# Nanobody replacements against leucyl/phenylalanyl-tRNA--protein transferase

A strand-borne tryptophan is the landmark of this site on bacterial leucyl/phenylalanyl-tRNA--protein transferase. Around it lie a glutamate-bearing helix and loops that mix aromatic and charged side chains.

Target sequence: MVTERSAGARQCRLVPPEFLGNLLDQNPFPDPRQANSDGLLAYGGGLEPERLLAAYAQGVFPWYESSPILWYSPDPRAVLFPEELRINRSLAKSLRRHRYALTMDSDFRGVIEACAQTPRPGQSGTWINEAMIEAYCALHALGFAHSVEARLEGELVGGIYGLSLGAAFFGESMFSRRSDASKVALVALVERMRSWGFHVLDCQAHTPNTEAMGAVLWPREAFLELLAVALEAPTRCGTWELAEPPQNRRPGESHGGGADGE

Starting nanobody: QVQLQESGGGLVQAGGSLRLSCAAAGRTSSIIAMGWFRQAPGKEREFVGTMFSKSGNTYYADSVKGRFIISRDNAKNTVYLQMNSLKPEDTAVYYCAAFVLDEGLGYRHTYWGQGTQVTVSS

Predicted complex (target, then binder):
């Protein structure tokens, strides 16, 4: 049993965008413009990796509690541009303390399971059901889904996960059990995305947390055109790692001058 | 590496019209889209509309559809926002934005103008 990194860690490679053509031909969705006022576009089918990848490539994602699967493409779409990430003073202070050990792709299942267990208004997190967990773990094993883990004294206390296609990243969910742990993980993800030239982080739905971090509402059709441009880039497939820690990190003008409180 | 110069703001009566201009200079060949955002006092900056360079497609926020029209003059690297049937709630600072894909690194970068005030009196 070589470490999960060696055996399950596929050599990271850039997959040419042409791989999407076959997936799209074999997994069509209705035009996202036909989604109803709630964003519902289609129902049924399965969560096979090929169908999930084709869905995200067309701006479509599953969101449901129980069968049948419901497929959504909401209008407007919440998007975060890596260069527009907002780091307030409280968060900047949290980042400078380096309280959390950060990794990528070291415990994807742990992150998605923690997200599924995180309480939400009016829900217990049941929309991330067992079928969804298995489907996204399969995407992770294939190199298309990624996580960032935040640990304190070896314990997983925050994280974020999502999917990567071309120069787009689809942020699925995050959780936090300690002050700012999820936000620190998001910053690490976005910094890596920026270093790799990603165009956009798709947040799907608007939340106060993503808005506070710099997400902006775009009309769905404008988002779909941004996505089409991003998908012309190769997909960074495999196991992701954070860059080596910088010796002396500065907030720089490109990140803003936020501060941390907790 | 892209500089944006906005003009055309001002004071107008409700129901009136204004035309904003945004001239781009510098490395304009890497611009994939140009658009307009606005920020009212006490509110976050919000999307107004955008035009994609390659396709020419335009997209608008619901609050302005049918009233605002984006057009361009490619010879002058200039994008326009024609604002018709203006309402007091359209009062804001309007910012031009250029969305640039930095070819060498695949790096996205957004350049912003300085903003121009539009005030719609009732």
């Amino acid at each position: 049993m070589v470490t999960e990194r060696s055996a399950g860690a596929r050599q990271c490679r850039l997959v040419p965008p042409e791989f999407l053509g076959n997936l799209l031909d074999q997994n069509p969705f209705p035009d996202p413009r036909q989604a109803n006022s709630d964003g519902l576009l289609a129902y049924g089918g399965g969560l096979e990796p090929e169908r999930l990848l084709a869905a995200y490539a067309q701006g479509v994602f599953p969101w449901y509690e129980s069968s049948p699967i419901l497929w959504y493409s909401p209008d407007p779409r919440a998007v975060l541009f890596p260069e527009e990430l907002r780091i307030n003073r409280s968060l900047a202070k949290s980042l400078r303390r380096h309280r959390y050990a950060l990794t990528m792709d070291s415990d994807f299942r742990g992150v998605i399971e923690a997200c599924a267990q995180t309480p939400r208004p009016g829900q217990s997190g049941t929309w991330i059901n067992e079928a969804m967990i298995e489907a996204y773990c399969a995407l992770h094993a294939l190199g298309f889904a990624h996580s960032v883990e935040a640990r304190l004294e070896g314990e997983l206390v925050g994280g974020i996960y999502g999917l990567s296609l071309g120069a787009a990243f689809f942020g699925e969910s995050m959780f936090s059990r300690r002050s700012d742990a999820s936000k620190v993980a998001l910053v690490a993800l976005v910094e890596r995305m920026r270093s790799w030239g990603f165009h956009v982080l798709d947040c799907q739905a608007h939340t106060p947390n993503t808005e506070a971090m710099g997400a902006v509402l775009w009309p769905r059709e404008a988002f779909l055109e941004l996505l089409a441009v991003a998908l012309e880039a190769p997909t960074r497939c495999g196991t992701w790692e954070l860059a080596e820690p910088p010796q002396n990190r500065r907030p720089g003008e490109s990140h803003g001058g936020g501060a941390d409180g907790e | 590496q892209v500089q944006l110069q906005e003009s055309g703001g001002g004071l107008v009566q409700a129901g009136g019209s204004l035309r904003l201009s945004c001239a781009a200079a510098g490395r304009t060949s890497s611009i994939i889209a140009m658009g307009w955002f606005r920020q009212a006092p006490g509110k976050e900056r919000e999307f107004v509309g955008t035009m994609f360079s390659k396709s020419g497609n335009t997209y608008y926020a619901d609050s302005v559809k049918g009233r605002f029209i984006i057009s361009r003059d490619n010879a002058k690297n200039t994008v326009y926002l024609q604002m018709n049937s203006l309402k007091p709630e359209d009062t804001a600072v309007y910012y031009c934005a250029a969305f640039v894909l930095d070819e060498g690194l695949g790096y996205r970068h957004t350049y912003w103008g300085q903003g121009t005030q539009v005030t719609v009196s009732s």

All structures and effects on binding here are computed rather than measured, so they may be mistaken. Numbering runs sequentially along each chain and follows no antibody scheme.

At the start, the binder's framework residues Phe37 and Phe47 rest against that tryptophan, Trp218. CDR2 gathers around target Glu225 on the helix, while CDR3 reaches target Phe81, Glu83 and His199 in the loops. Each design is compared with its parent, the best design so far.

## 1. F99L+R108A

F99L+R108A, in CDR3, is expected to enhance affinity and becomes the parent. Where binder Phe99 meets target Trp218, leucine meets Phe81 instead. Ala108 stays against target His199 but gives up arginine's hydrogen bond to that backbone, its Phe81 contact and its Glu83 salt bridge. Binder Thr110 also loses its bonds to Glu83. These losses do not explain the gain, and neither replacement can be credited alone.

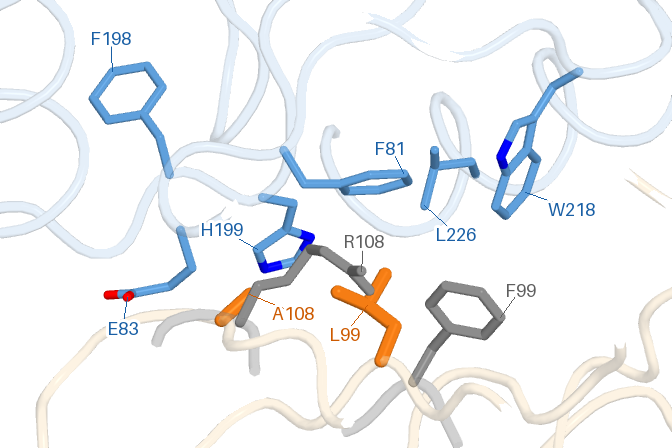
F99L+R108A near target Phe81, Glu83, His199 and Trp218, with old side chains gray, new ones orange and target residues blue. Dashes in these pictures mark polar contacts in a single prediction; the discussion ignores those that don't recur across predictions.

## 2. F52R

A large drop in affinity is expected from F52R in CDR2. The parent's Phe52 lies against target Trp218, Glu225 and Leu226, whereas the variant cannot be placed reliably. Despite the nearby glutamate, this largely nonpolar patch probably suits a ring better than a flexible, charged chain.

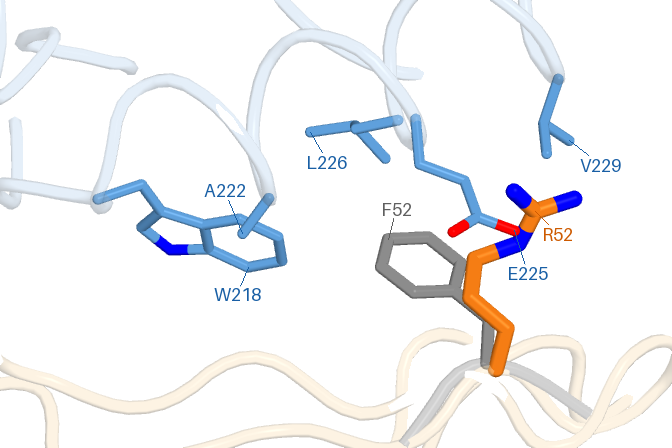
F52R overlaid on the parent's pose, beside target Trp218, Glu225 and Leu226.

## 3. S55P

S55P, also in CDR2, is expected to reduce affinity sharply. Binder Ser55 hydrogen-bonds to target Glu225, and no dependable pose emerges with proline. Proline has no hydrogen-bond donor and restricts the backbone, either of which could unsettle the loop.

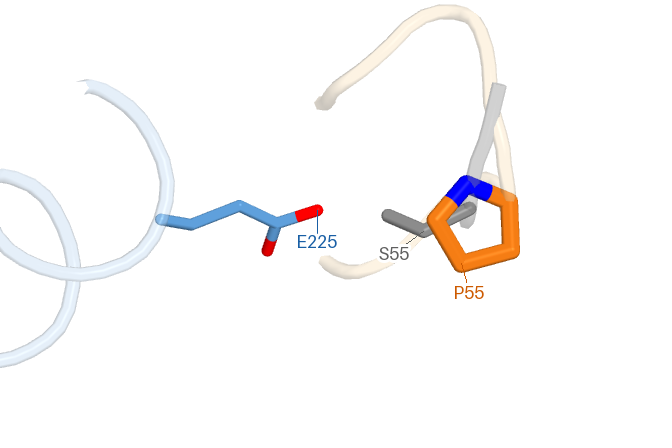
S55P overlaid on the parent's pose, beside target Glu225.

## 4. Y107W

With Y107W in CDR3, expected affinity falls. Binder Tyr107 hydrogen-bonds to target Glu83 and touches Glu83, Arg194 and Gly197. Tryptophan keeps only Gly197 and adds Ser195, suggesting that a larger ring does not make up for tyrosine's fit and hydrogen bond.

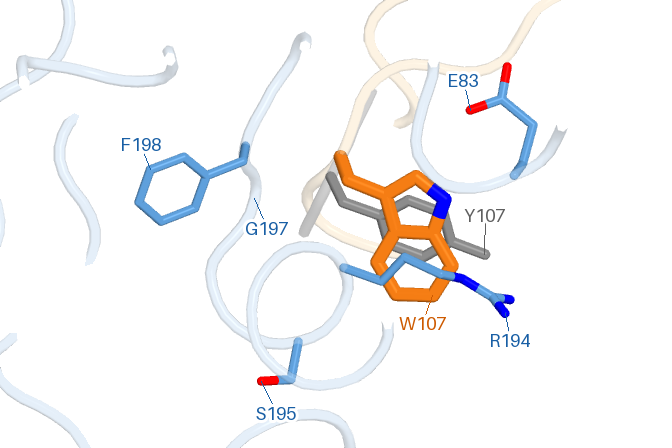
Y107W among target Glu83, Arg194, Ser195 and Gly197.

## 5. F52A+L99N

Together, F52A+L99N are expected to reduce affinity greatly. Alanine removes the CDR2 ring that covers target Trp218, Glu225 and Leu226, while asparagine puts a polar amide where CDR3 meets target Phe81. Lost nonpolar packing is a plausible cause, but the pose is uncertain and the two effects cannot be separated.

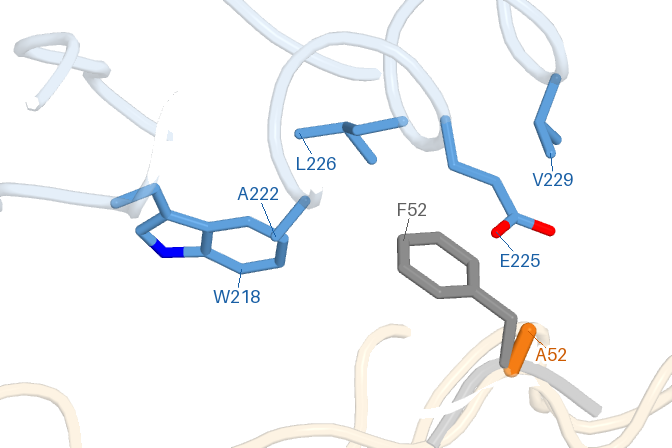
F52A superimposed on the parent's pose, with target Trp218, Glu225 and Leu226.

## 6. S55H

Much weaker binding is expected with S55H. Serine's hydrogen bond to target Glu225 gives way to a glancing histidine contact, although binder Asn57 gains some packing against that glutamate. The ring may be too bulky to aim a donor from this CDR2 position.

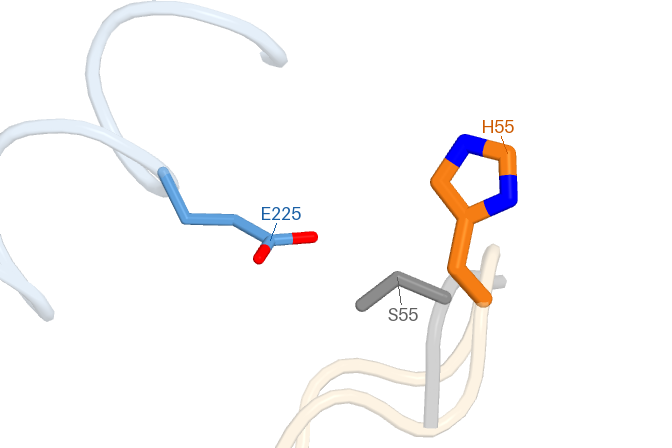
S55H next to target Glu225.

## 7. S55N+Y107S

S55N+Y107S is expected to reduce affinity substantially. Both hydrogen bonds survive, binder Asn55 to target Glu225 and binder Ser107 to target Glu83. However, serine lacks tyrosine's packing against Glu83, and the binder shifts. Keeping the polar partners is apparently not enough, though either replacement could be responsible.

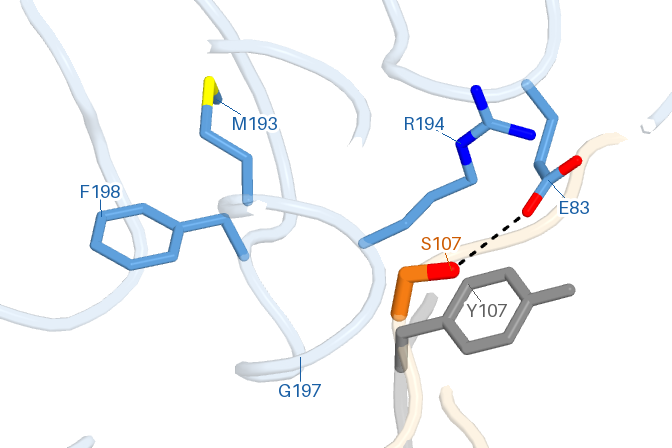
Y107S with target Glu83, Arg194 and Gly197.

## 8. Y59M

The CDR2 replacement Y59M brings a steep fall in expected affinity. Binder Tyr59 lies along target Glu221, Ala222 and Glu225 and hydrogen-bonds to the last. The variant has no trustworthy pose, perhaps because methionine offers the helix neither a flat ring nor a hydroxyl.

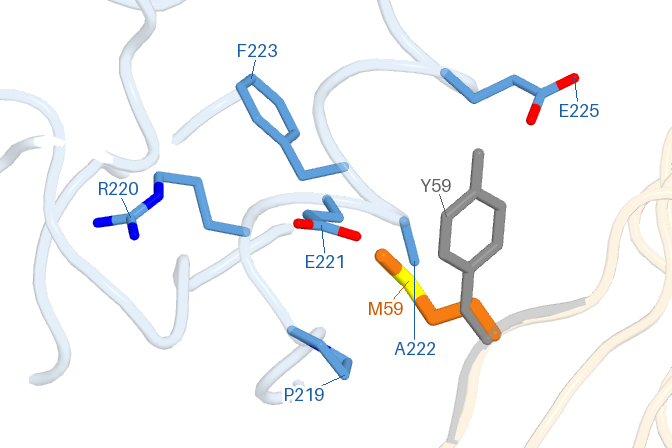
Y59M laid onto the parent's pose, near target Glu221, Ala222 and Glu225.

## 9. N57H

N57H, in CDR2, is expected to reduce affinity. Histidine retains asparagine's hydrogen bond to target Glu225 and adds packing against it, so the contacts do not account for the decline.

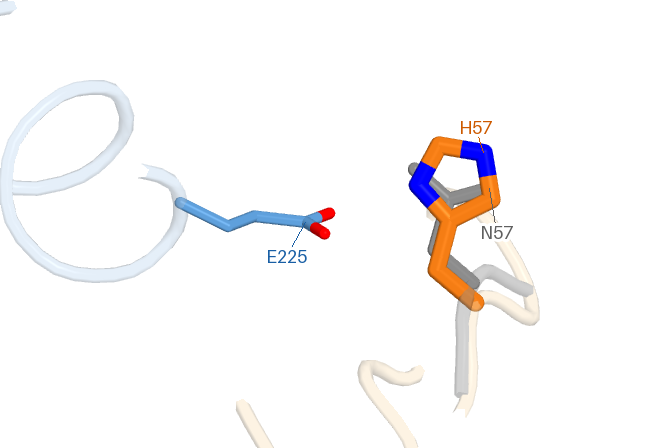
N57H next to target Glu225.

## 10. T110L

T110L, in CDR3, is expected to enhance affinity and is carried forward. Threonine touches target Glu84, whereas leucine settles against Phe81 and Glu83 and bonds to Glu83 through its own backbone. A larger nonpolar side chain plausibly suits the Phe81 ring.

The pose also moves, so the benefit may be spread out. Binder Arg45 gains a salt bridge to target Glu84, binder Leu105 reaches target Leu14, and binder Leu99 switches from target Phe81 to His199.

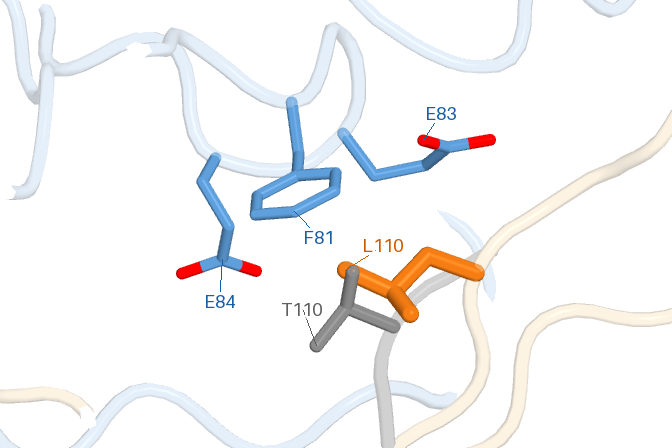
T110L beside target Phe81, Glu83 and Glu84.

## 11. Y107L

For Y107L, the expected loss of affinity is large. In the new parent, binder Tyr107 nestles among target Ala167, Trp196, Gly197, Phe198 and Ala233 and hydrogen-bonds to the Pro234 backbone. Leucine keeps only Gly197. The backbone bond between binder Ala108 and target Gly197 also disappears, which suggests that tyrosine helps hold the surrounding loop in place.

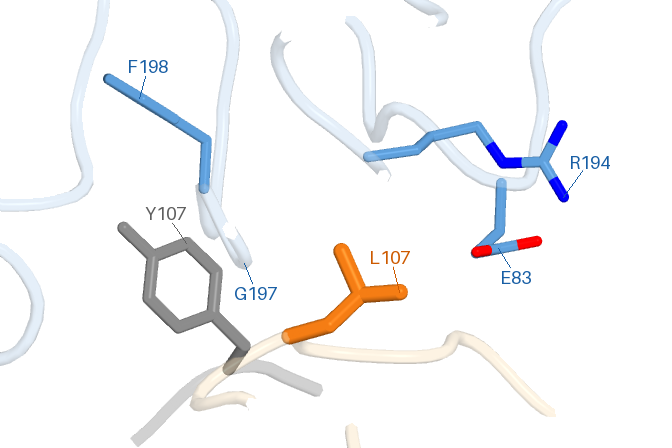
Y107L with the parent laid onto the new pose, near target Glu83, Arg194, Gly197 and Phe198.

## 12. G106L

G106L, in CDR3, is expected to reduce affinity severely. The backbone of binder Gly106 hydrogen-bonds to target His199, but leucine merely brushes Gly197. The pose shifts, and binder Leu99 loses His199 too. Glycine probably allows a close approach or backbone shape that a bulky residue cannot match.

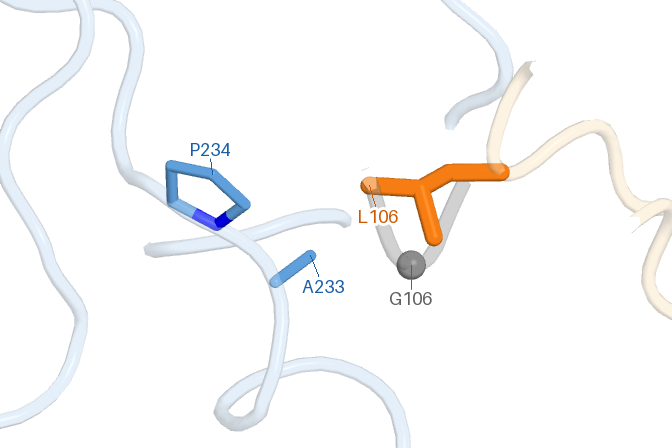
G106L with target Ala233 and Pro234.

## 13. D102I

Expected affinity rises with D102I in CDR3, and this design becomes the parent. Aspartate has no lasting target contact, and isoleucine only grazes target Trp196 and Gly197. Meanwhile, binder Phe37 and Ala108 lose their respective contacts with target Trp218 and His199. Removing a negative charge near an acidic site may help, but the contacts offer little explanation.

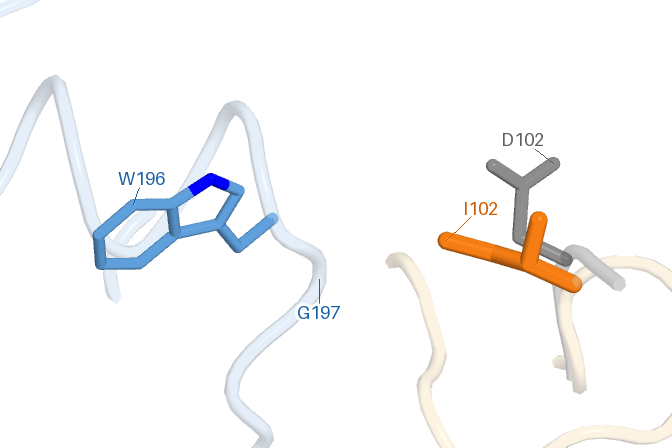
D102I near target Trp196 and Gly197.

## 14. L105I+G106R+L110P

The CDR3 combination L105I+G106R+L110P is expected to reduce affinity greatly. Binder position 105 makes only faint contact before and after. Arg106 loses glycine's backbone bond to target His199, and Pro110, although still against target Phe81, loses leucine's backbone bond to Glu83. The salt bridge from binder Glu44 to target Arg86 also breaks. These lost bonds may contribute, but no single replacement can be blamed.

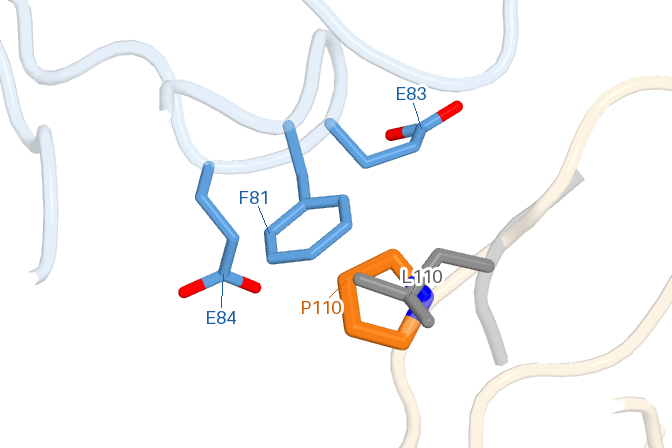
L110P beside target Phe81, Glu83 and Glu84.

## 15. L99F+Y107S

Lower affinity is expected for L99F+Y107S. Binder Phe99 adds target Phe81 and Leu226 to leucine's His199 contact. Ser107, however, only touches target Gly197 and bonds to the Trp196 backbone, whereas tyrosine packs broadly and bonds to the backbones of Gly166 and Pro234. That loss seems to outweigh any gain at position 99.

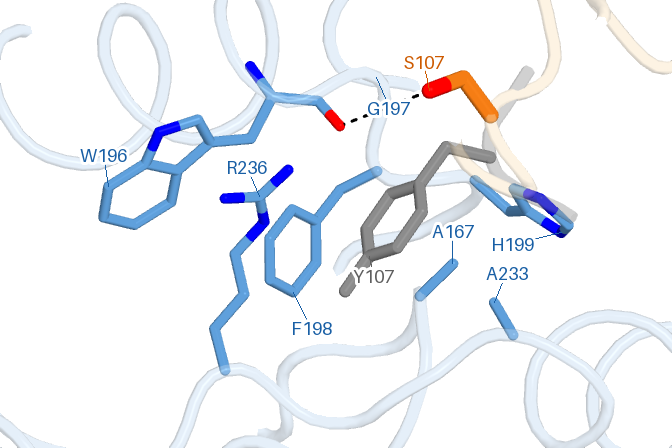
Y107S among target Ala167, Trp196, Gly197, Phe198, Ala233 and Arg236.

## 16. Y59L+I102L+L110N

Y59L+I102L+L110N is expected to reduce affinity sharply, and it yields no reliable pose. The binder loses the tyrosine that bonds to target Glu225 and the leucine that covers target Phe81, while position 102 has little contact to lose. The result agrees with design 8 on Tyr59, without isolating it.

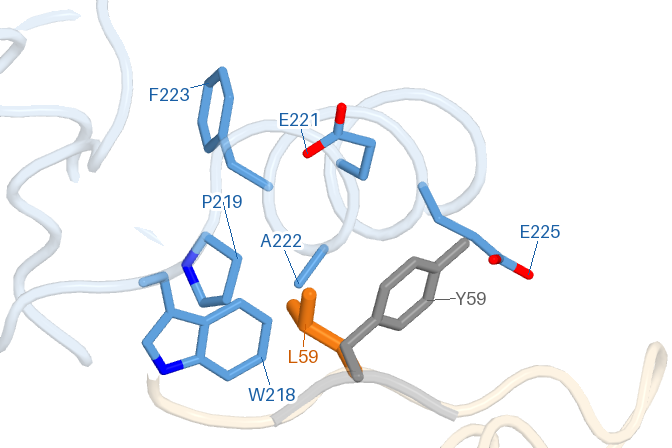
Y59L overlaid on the parent's pose, near target Glu221, Ala222 and Glu225.

## 17. A33F+E103D+H109R

A33F+E103D+H109R is expected to enhance affinity, and all three replacements are kept. In CDR1, Ala33 has no steady partner, but phenylalanine spans target Phe81, Trp218 and Leu226. Binder Phe52 also regains Trp218. In CDR3, position 103 has no stable contact either way. Arg109 trades histidine's hydrogen bond to target Glu83 for packing there, and bonds to the backbone of target Arg194 despite their like charges. Filling the nonpolar patch is an appealing explanation, but Phe33 is not tested alone.

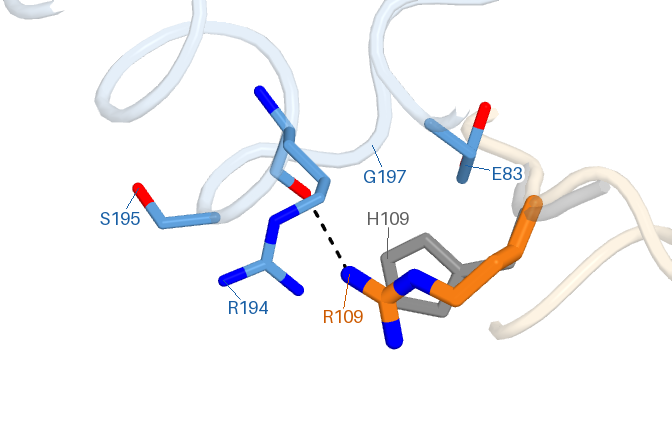
H109R with target Glu83, Arg194, Ser195 and Gly197.

## The resulting nanobody

Design 17 is the best overall, with far higher expected affinity than the start. It carries A33F+F99L+D102I+E103D+R108A+H109R+T110L.

Final sequence: QVQLQESGGGLVQAGGSLRLSCAAAGRTSSIIFMGWFRQAPGKEREFVGTMFSKSGNTYYADSVKGRFIISRDNAKNTVYLQMNSLKPEDTAVYYCAALVLIDGLGYARLYWGQGTQVTVSS

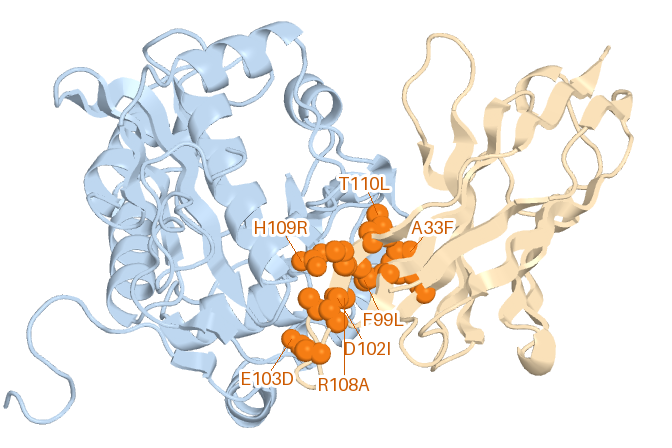
The whole final complex, with the target pale blue, the binder pale orange and side chains that differ from the start as orange spheres.

## What this target wants from a binder

The predictions favor nonpolar cover for target Trp218, Phe81 and Leu226, supplied here by binder Phe33, Phe47, Phe52 and Leu110. Around target Glu225, they favor the hydrogen bonds of binder Ser55, Asn57 and Tyr59. Shape seems to count too, since designs can keep those bonds and still fare worse.

In CDR3, the preferred arrangement has Gly106 and Ala108 bonding through their backbones to target His199 and Gly197, with Leu99 against His199. Binder Tyr107 provides both a ring and a hydroxyl near target Trp196 and Pro234, and neither tryptophan nor leucine matches it. The binder's framework adds salt bridges from Glu44 and Arg45 to target Arg86 and Glu84.

The predictions argue against arginine at binder position 52, proline or histidine at 55, histidine at 57, bulk at 106, and removing either Tyr59 or Tyr107. Proline and asparagine at 110 also look unfavorable, although they appear only alongside other replacements.